# Editing a minibinder against a Caudoviricetes protein

The binder covered a helical surface on a nucleotide modification associated domain-containing protein from Caudoviricetes. There, a tryptophan and a cluster of other nonpolar side chains lay beside a polar patch bearing both positive and negative charges.

Target sequence: MNDAQKHEKIIEEIHDMFIKKNADYGNSFEKSLDEWGLIVSAMRVQEKLDRVKTSLKHELKVKDESVEDSFLDIANYAIMTVMWLRKEKEKKEESMTYEEYEANLDKKATDERILWK

Starting binder sequence: MKKKRKLTKEEKKKLKKELKEILKELGVEVPEKKLEAALMVLISLVMDGKDEISESSASIVMSYLLGKPVDKEKAINSIKKLYKKIYKMASKN

Binder helix 2 ran from target W36 to R44 and E47, while helix 3 met target I39, M43, Q46, E47 and D50. All structures were computed, and each effect came from comparing predicted interfaces, with nothing measured. Every mutant was built on the best design so far, initially the starting binder.

## The nonpolar cluster and its borders

If tested, V41E with S56K was expected to come out far behind the starting design. Binder V41 had nestled against target I39, V40 and M43, and binder S56 against target Q46. The mutant could not be placed reliably. Burying a carboxylate was one plausible cause, though the lysine might also have contributed.

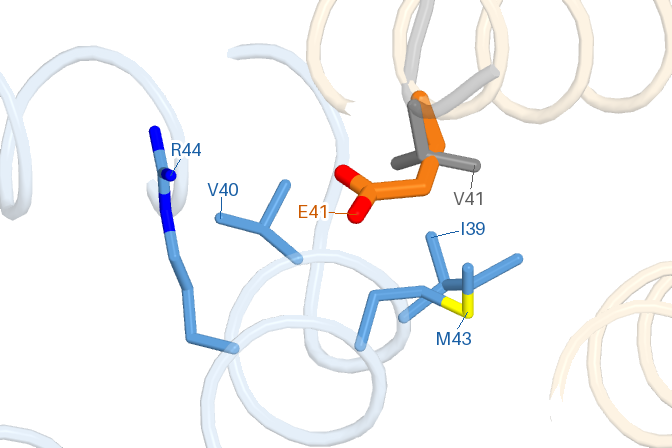
V41E overlaid on the earlier pose near target I39, V40, M43 and R44, with the old side chain gray, the new one orange and target residues blue. In every panel, a dashed line is a polar contact in that particular model; the description keeps to bonds found in a majority of the models.

Under A37E and L45I, the interface was predicted to become much weaker. On binder helix 2, A37 had touched target W36, and L45 had reached target M43 and E47. No dependable pose emerged, but either a charge beside the indole ring or a differently branched side chain could have upset packing.

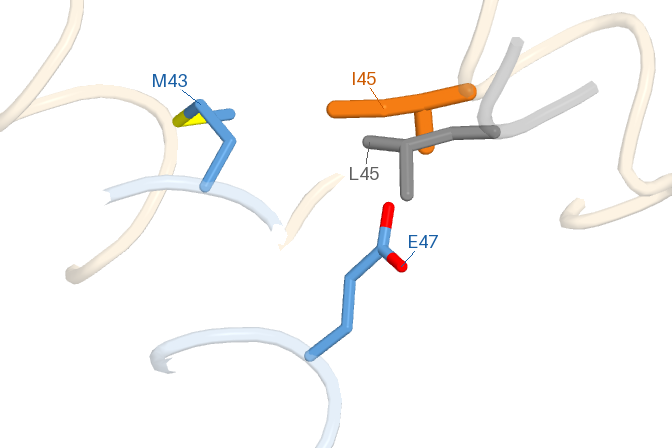
L45I beside target M43 and E47.

With I60F, Y64F and I79F, the binder's predicted engagement was severely impaired. Binder I60 had covered target M43 and Q46, and binder Y64 target I39, whereas I79 on helix 4 had no lasting target contact. Added aromatic bulk might have strained the interface or the fold, but the pose was too uncertain to tell.

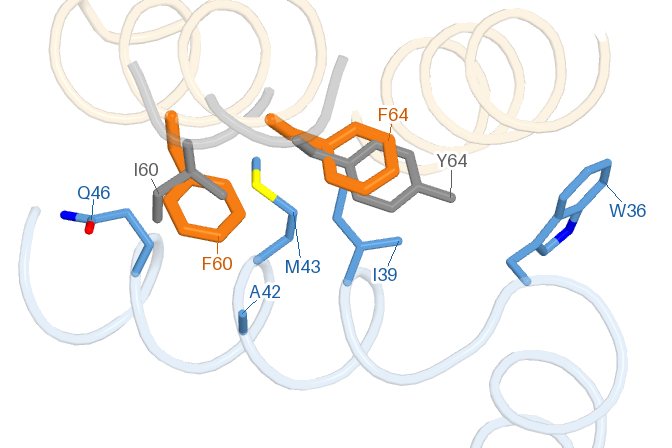
I60F and Y64F near target I39, A42, M43 and Q46.

The mutant carrying M1F, M40F and S54R was expected to fall far behind the start. Binder M1 had made no steady contact, M40 had leaned on target W36, and loop residue S54 had hydrogen-bonded to target D50. Although arginine could in principle pair with aspartate, no trustworthy complex formed, and the cause remained unresolved.

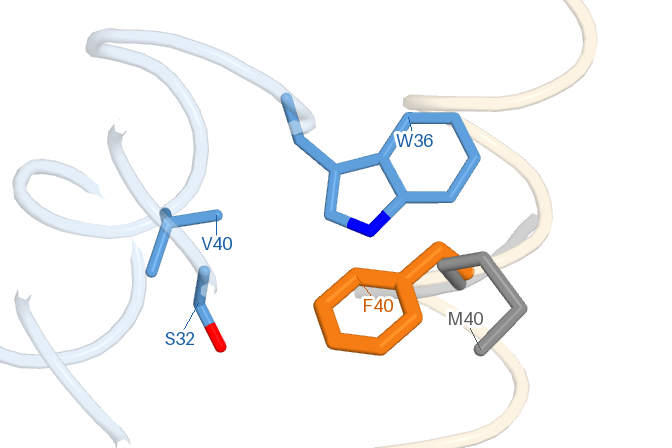
M40F beside target S32, W36 and V40.

Under I60L and Y64F, the modelled interface became neither clearly stronger nor weaker, and the edits were not kept. Binder L60 retained target M43 and Q46 and added A42, while binder V41 lost target V40. Binder F64 still met target I39, suggesting that the tyrosine hydroxyl mattered little.

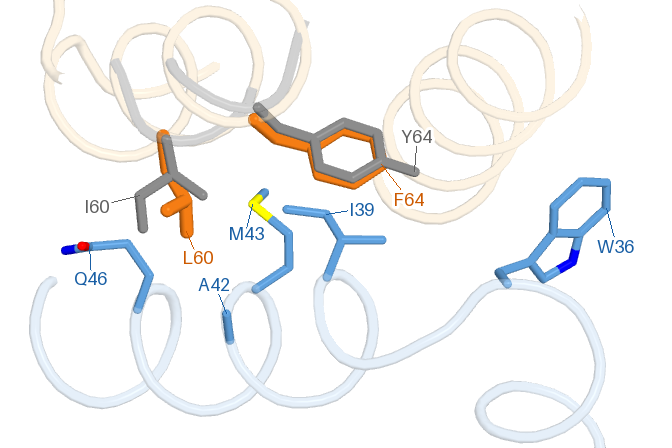
I60L and Y64F near target I39, A42, M43 and Q46.

When the binder took on L45V, S54T and S57N, its computed engagement dropped sharply. Binder S57 had touched target M43 and hydrogen-bonded to E47 and D50. Enlarging both serines might have crowded this area while valine shortened the reach of binder position 45, though no reliable pose confirmed it.

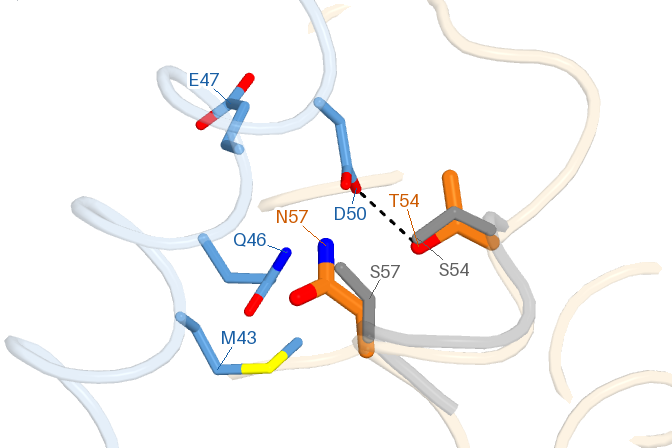
S57N and S54T near target M43, Q46, E47 and D50.

A37K, M40K and L45A were together predicted to trail the start by a wide margin. Lysines replaced two nonpolar partners of target W36, and alanine removed most of a side chain facing target M43 and E47. Lost hydrophobic cover probably explained why the binder found no settled position.

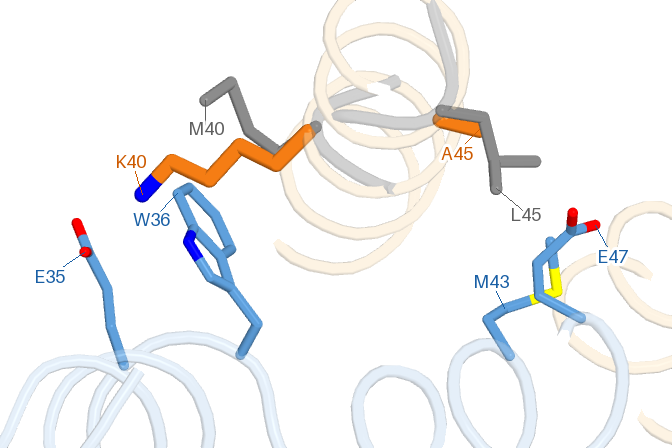
L45A and M40K overlaid on the earlier pose near target W36, M43 and E47.

Under A37D, V41Y and S57F, the interface was predicted to weaken greatly. The edits put a charge by target W36 and large rings where compact residues had met target M43. Crowding and the cost of desolvating aspartate were possible reasons, but the new contacts could not be established.

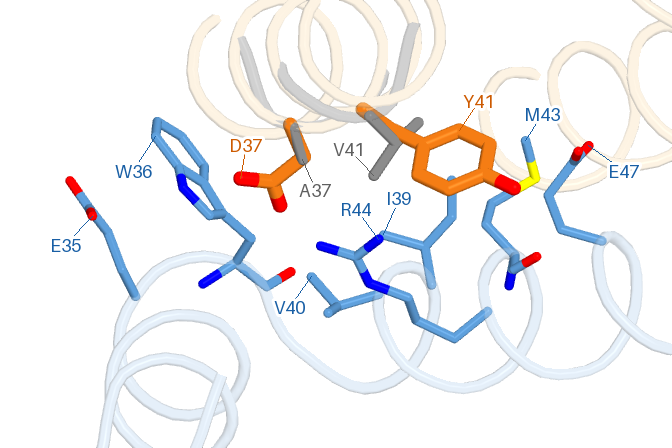
V41Y and A37D overlaid on the earlier pose near target W36, I39, V40 and M43.

## The charged patch and flanking contacts

With S56D, G67E and S78A, predicted engagement was enhanced, and this mutant became the best design so far. Binder D56 kept the contact with target Q46 and formed a salt bridge to target K53, despite the nearby like charge of target D50. Binder L45 lost target M43. The bridge was a plausible source of the gain, although the other two edits, which made no steady target contact, could have acted through the fold.

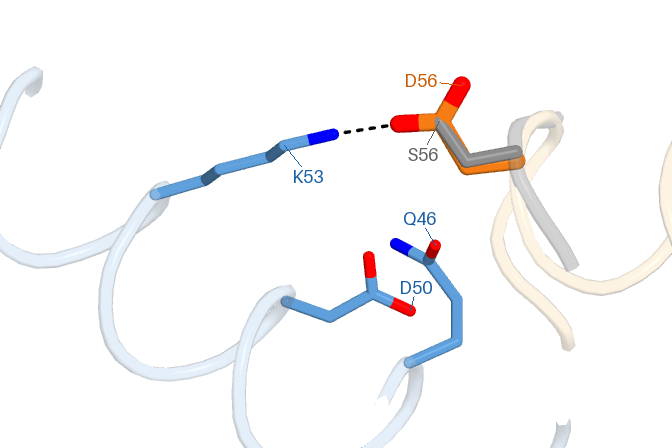
S56D beside target Q46, D50 and K53.

If tested, S57D with I76E was expected to finish far behind this new design. Binder S57 had hydrogen-bonded to target D50, which an aspartate would probably repel. I76 on binder helix 4 had no regular target partner, and the mutant's placement was unresolved.

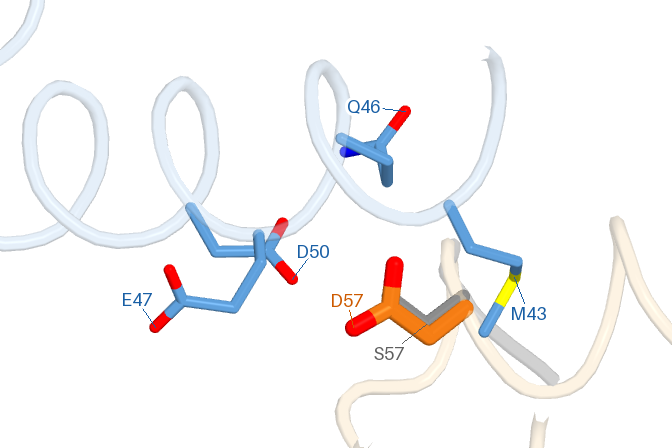
S57D overlaid on the earlier pose near target M43, Q46, E47 and D50.

Under K33Y, L45I and D48V, the computed interface became much weaker. Binder position 33 left target W36, and position 45 shifted from target E47 to M43. Valine could not keep the salt bridge to target R44, which also lost its hydrogen bond from binder S44. Binder V41 parted from target V40 as well, suggesting that helix 2 had loosened along its length.

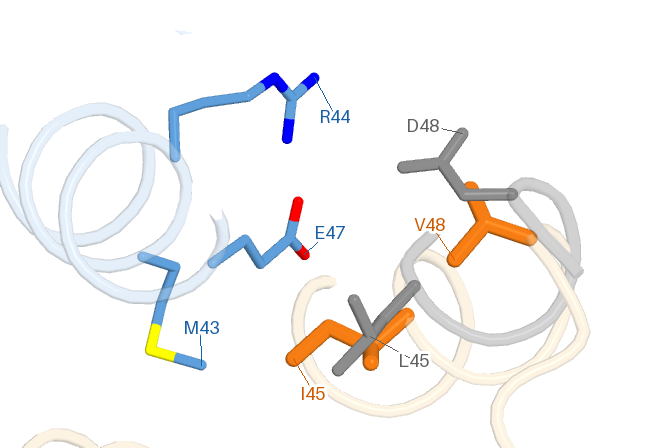
L45I and D48V near target M43, R44 and E47.

Taking on K33F, L45I and I60Q was predicted to impair engagement severely. Binder I60 had lain against target A42, M43 and Q46, a largely nonpolar site that probably suited an amide poorly. Without a credible pose, this could not be separated from the helix 2 edits.

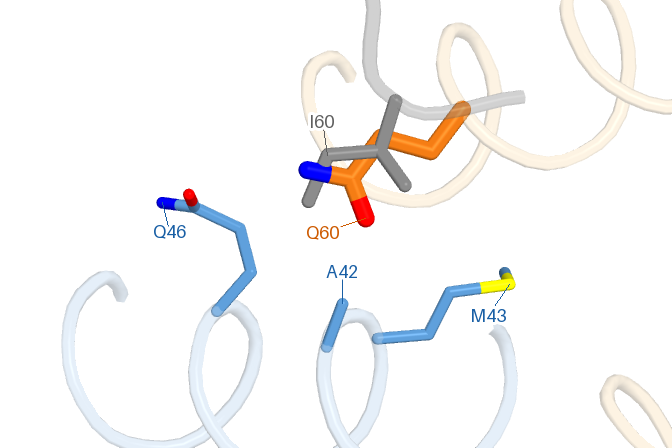
I60Q beside target A42, M43 and Q46.

D56S with S57T was expected to land far behind the best design so far. The salt bridge to target K53 gave way to a hydrogen bond, and binder T57 kept target D50 but lost M43. Binder L45 regained target M43, while binder V41 lost target V40. Both the missing charge and the branched threonine might have mattered.

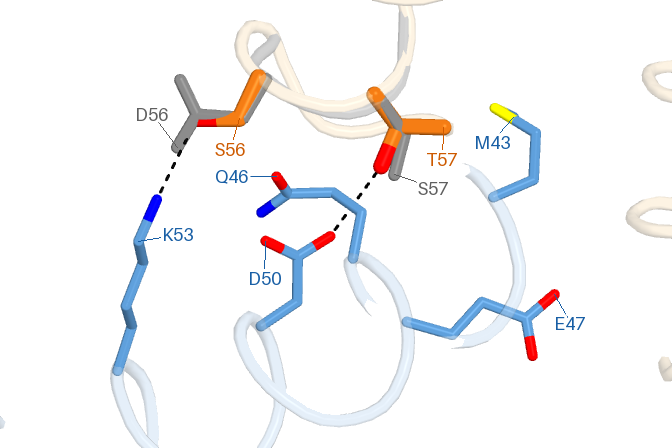
D56S and S57T near target M43, Q46, D50 and K53.

Under K33I and S54N, the modelled interface weakened greatly. Binder N54 still hydrogen-bonded to target D50, but binder I33 had no hold on target W36. Although binder L45 regained target M43, target V40 lost binder V41, and target R44 lost both binder S44 and D48. The damage apparently spread beyond the edited sites.

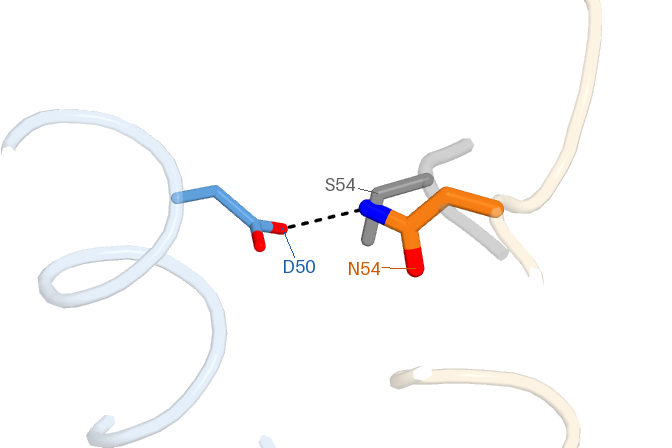
S54N beside target D50.

With K50V and S57A, engagement was predicted to improve, and both edits were carried forward. In the binder loop, V50 still touched target E47, giving up a salt bridge to it but removing a positive charge near target R51. Binder A57 kept target M43 without the hydrogen bond to target D50, and binder D48 gained contact with target E47. Relieved repulsion or easier burial might have outweighed the lost polar bonds.

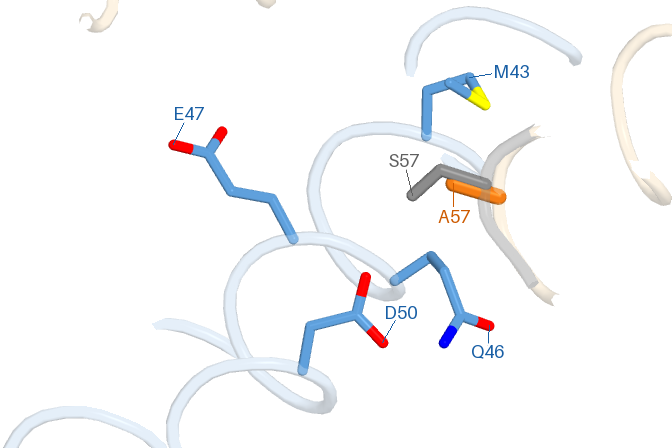
S57A near target M43, Q46, E47 and D50.

## Around the target's tryptophan and methionine

K33R with E36D was expected to come out about level with the best design so far, and was not retained. Both edits conserved charge. Binder R33 kept the hydrogen bond to the backbone of target E35 but lost target W36, which binder D36 still touched.

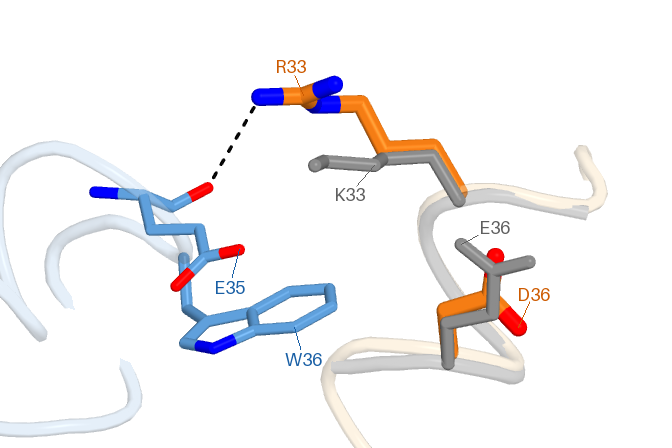
K33R and E36D beside target E35 and W36.

Under D56S and I60L, the predicted interface became weaker. A hydrogen bond again replaced the bridge to target K53, both edited residues lost target Q46, and binder A57 lost target M43. Since I60L had been tolerated in an earlier pairing, the lost charge was the likelier cause.

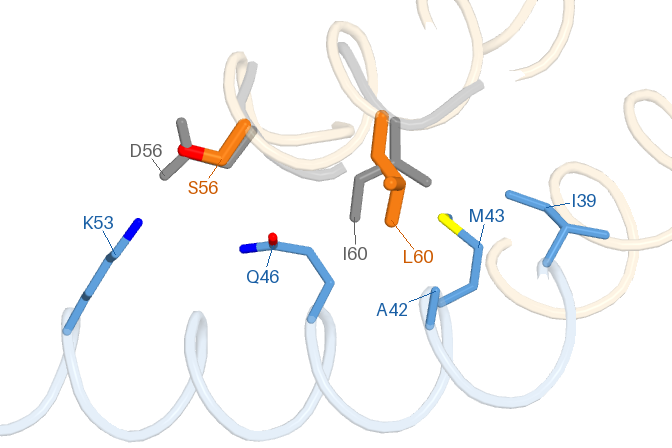
I60L and D56S near target A42, M43, Q46 and K53.

When the binder took on M40F and L45Y, its computed engagement was enhanced, and both edits were kept. Binder F40 reached target S32 and V40 as well as W36. Binder Y45 lay against target M43 and E47 and hydrogen-bonded to their backbones. These gains apparently outweighed binder D56 leaving target Q46 and binder A57 leaving target M43. M40F had earlier appeared in a much poorer mutant, so the accompanying edits seemed to matter.

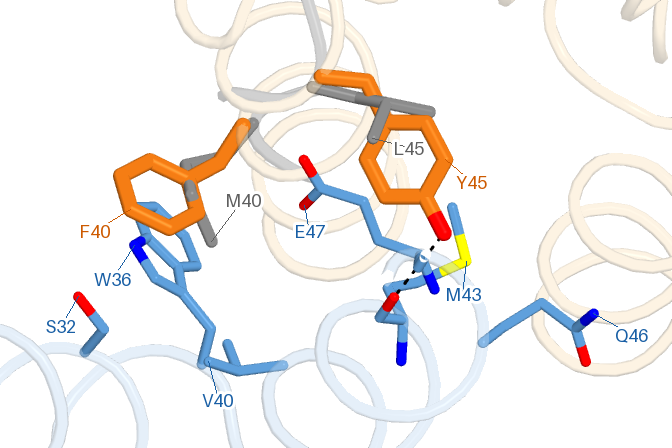
L45Y and M40F near target S32, W36, V40, M43 and E47.

## The whole interface

This last mutant was the best overall, with a confidently modelled interface predicted to be far better than the starting one. It carried M40F, L45Y, K50V, S56D, S57A, G67E and S78A.

Final binder sequence: MKKKRKLTKEEKKKLKKELKEILKELGVEVPEKKLEAALFVLISYVMDGVDEISEDAASIVMSYLLEKPVDKEKAINAIKKLYKKIYKMASKN

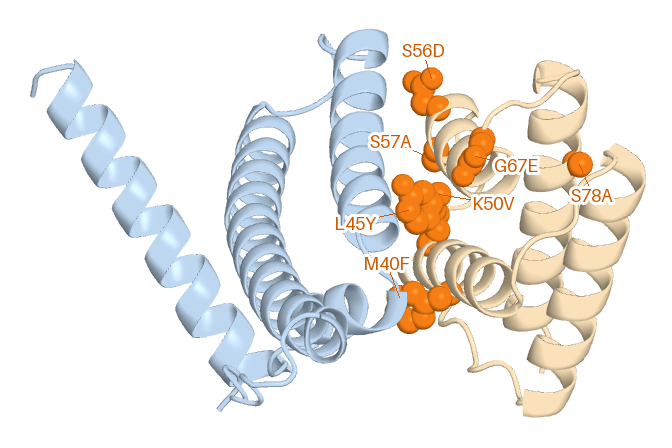
The final complex, with the target pale blue, the binder pale orange and side chains differing from the start as orange spheres.

The predictions favored broad nonpolar cover from target W36 to M43. On the binder, this came from a small A37, a compact V41, aromatic F40 and Y45, aliphatic residues at 60 and 61, and a ring at 64, with a basic residue at 33 reaching the target backbone. At the charged patch, they favored binder D48 and D56 opposite target R44 and K53, binder S54 opposite target D50, a neutral valine at binder position 50 and a very small residue at 57.

They disfavored mutants with charges at binder positions 37, 40 or 41, glutamine or phenylalanine at 60, anything larger than serine at 54 or 57, or no acid at 48 or 56. Mutants with isoleucine, valine or alanine at 45, or a hydrophobic residue at 33, also fared poorly. Because edits always came in groups, each preference for a single position remained an inference.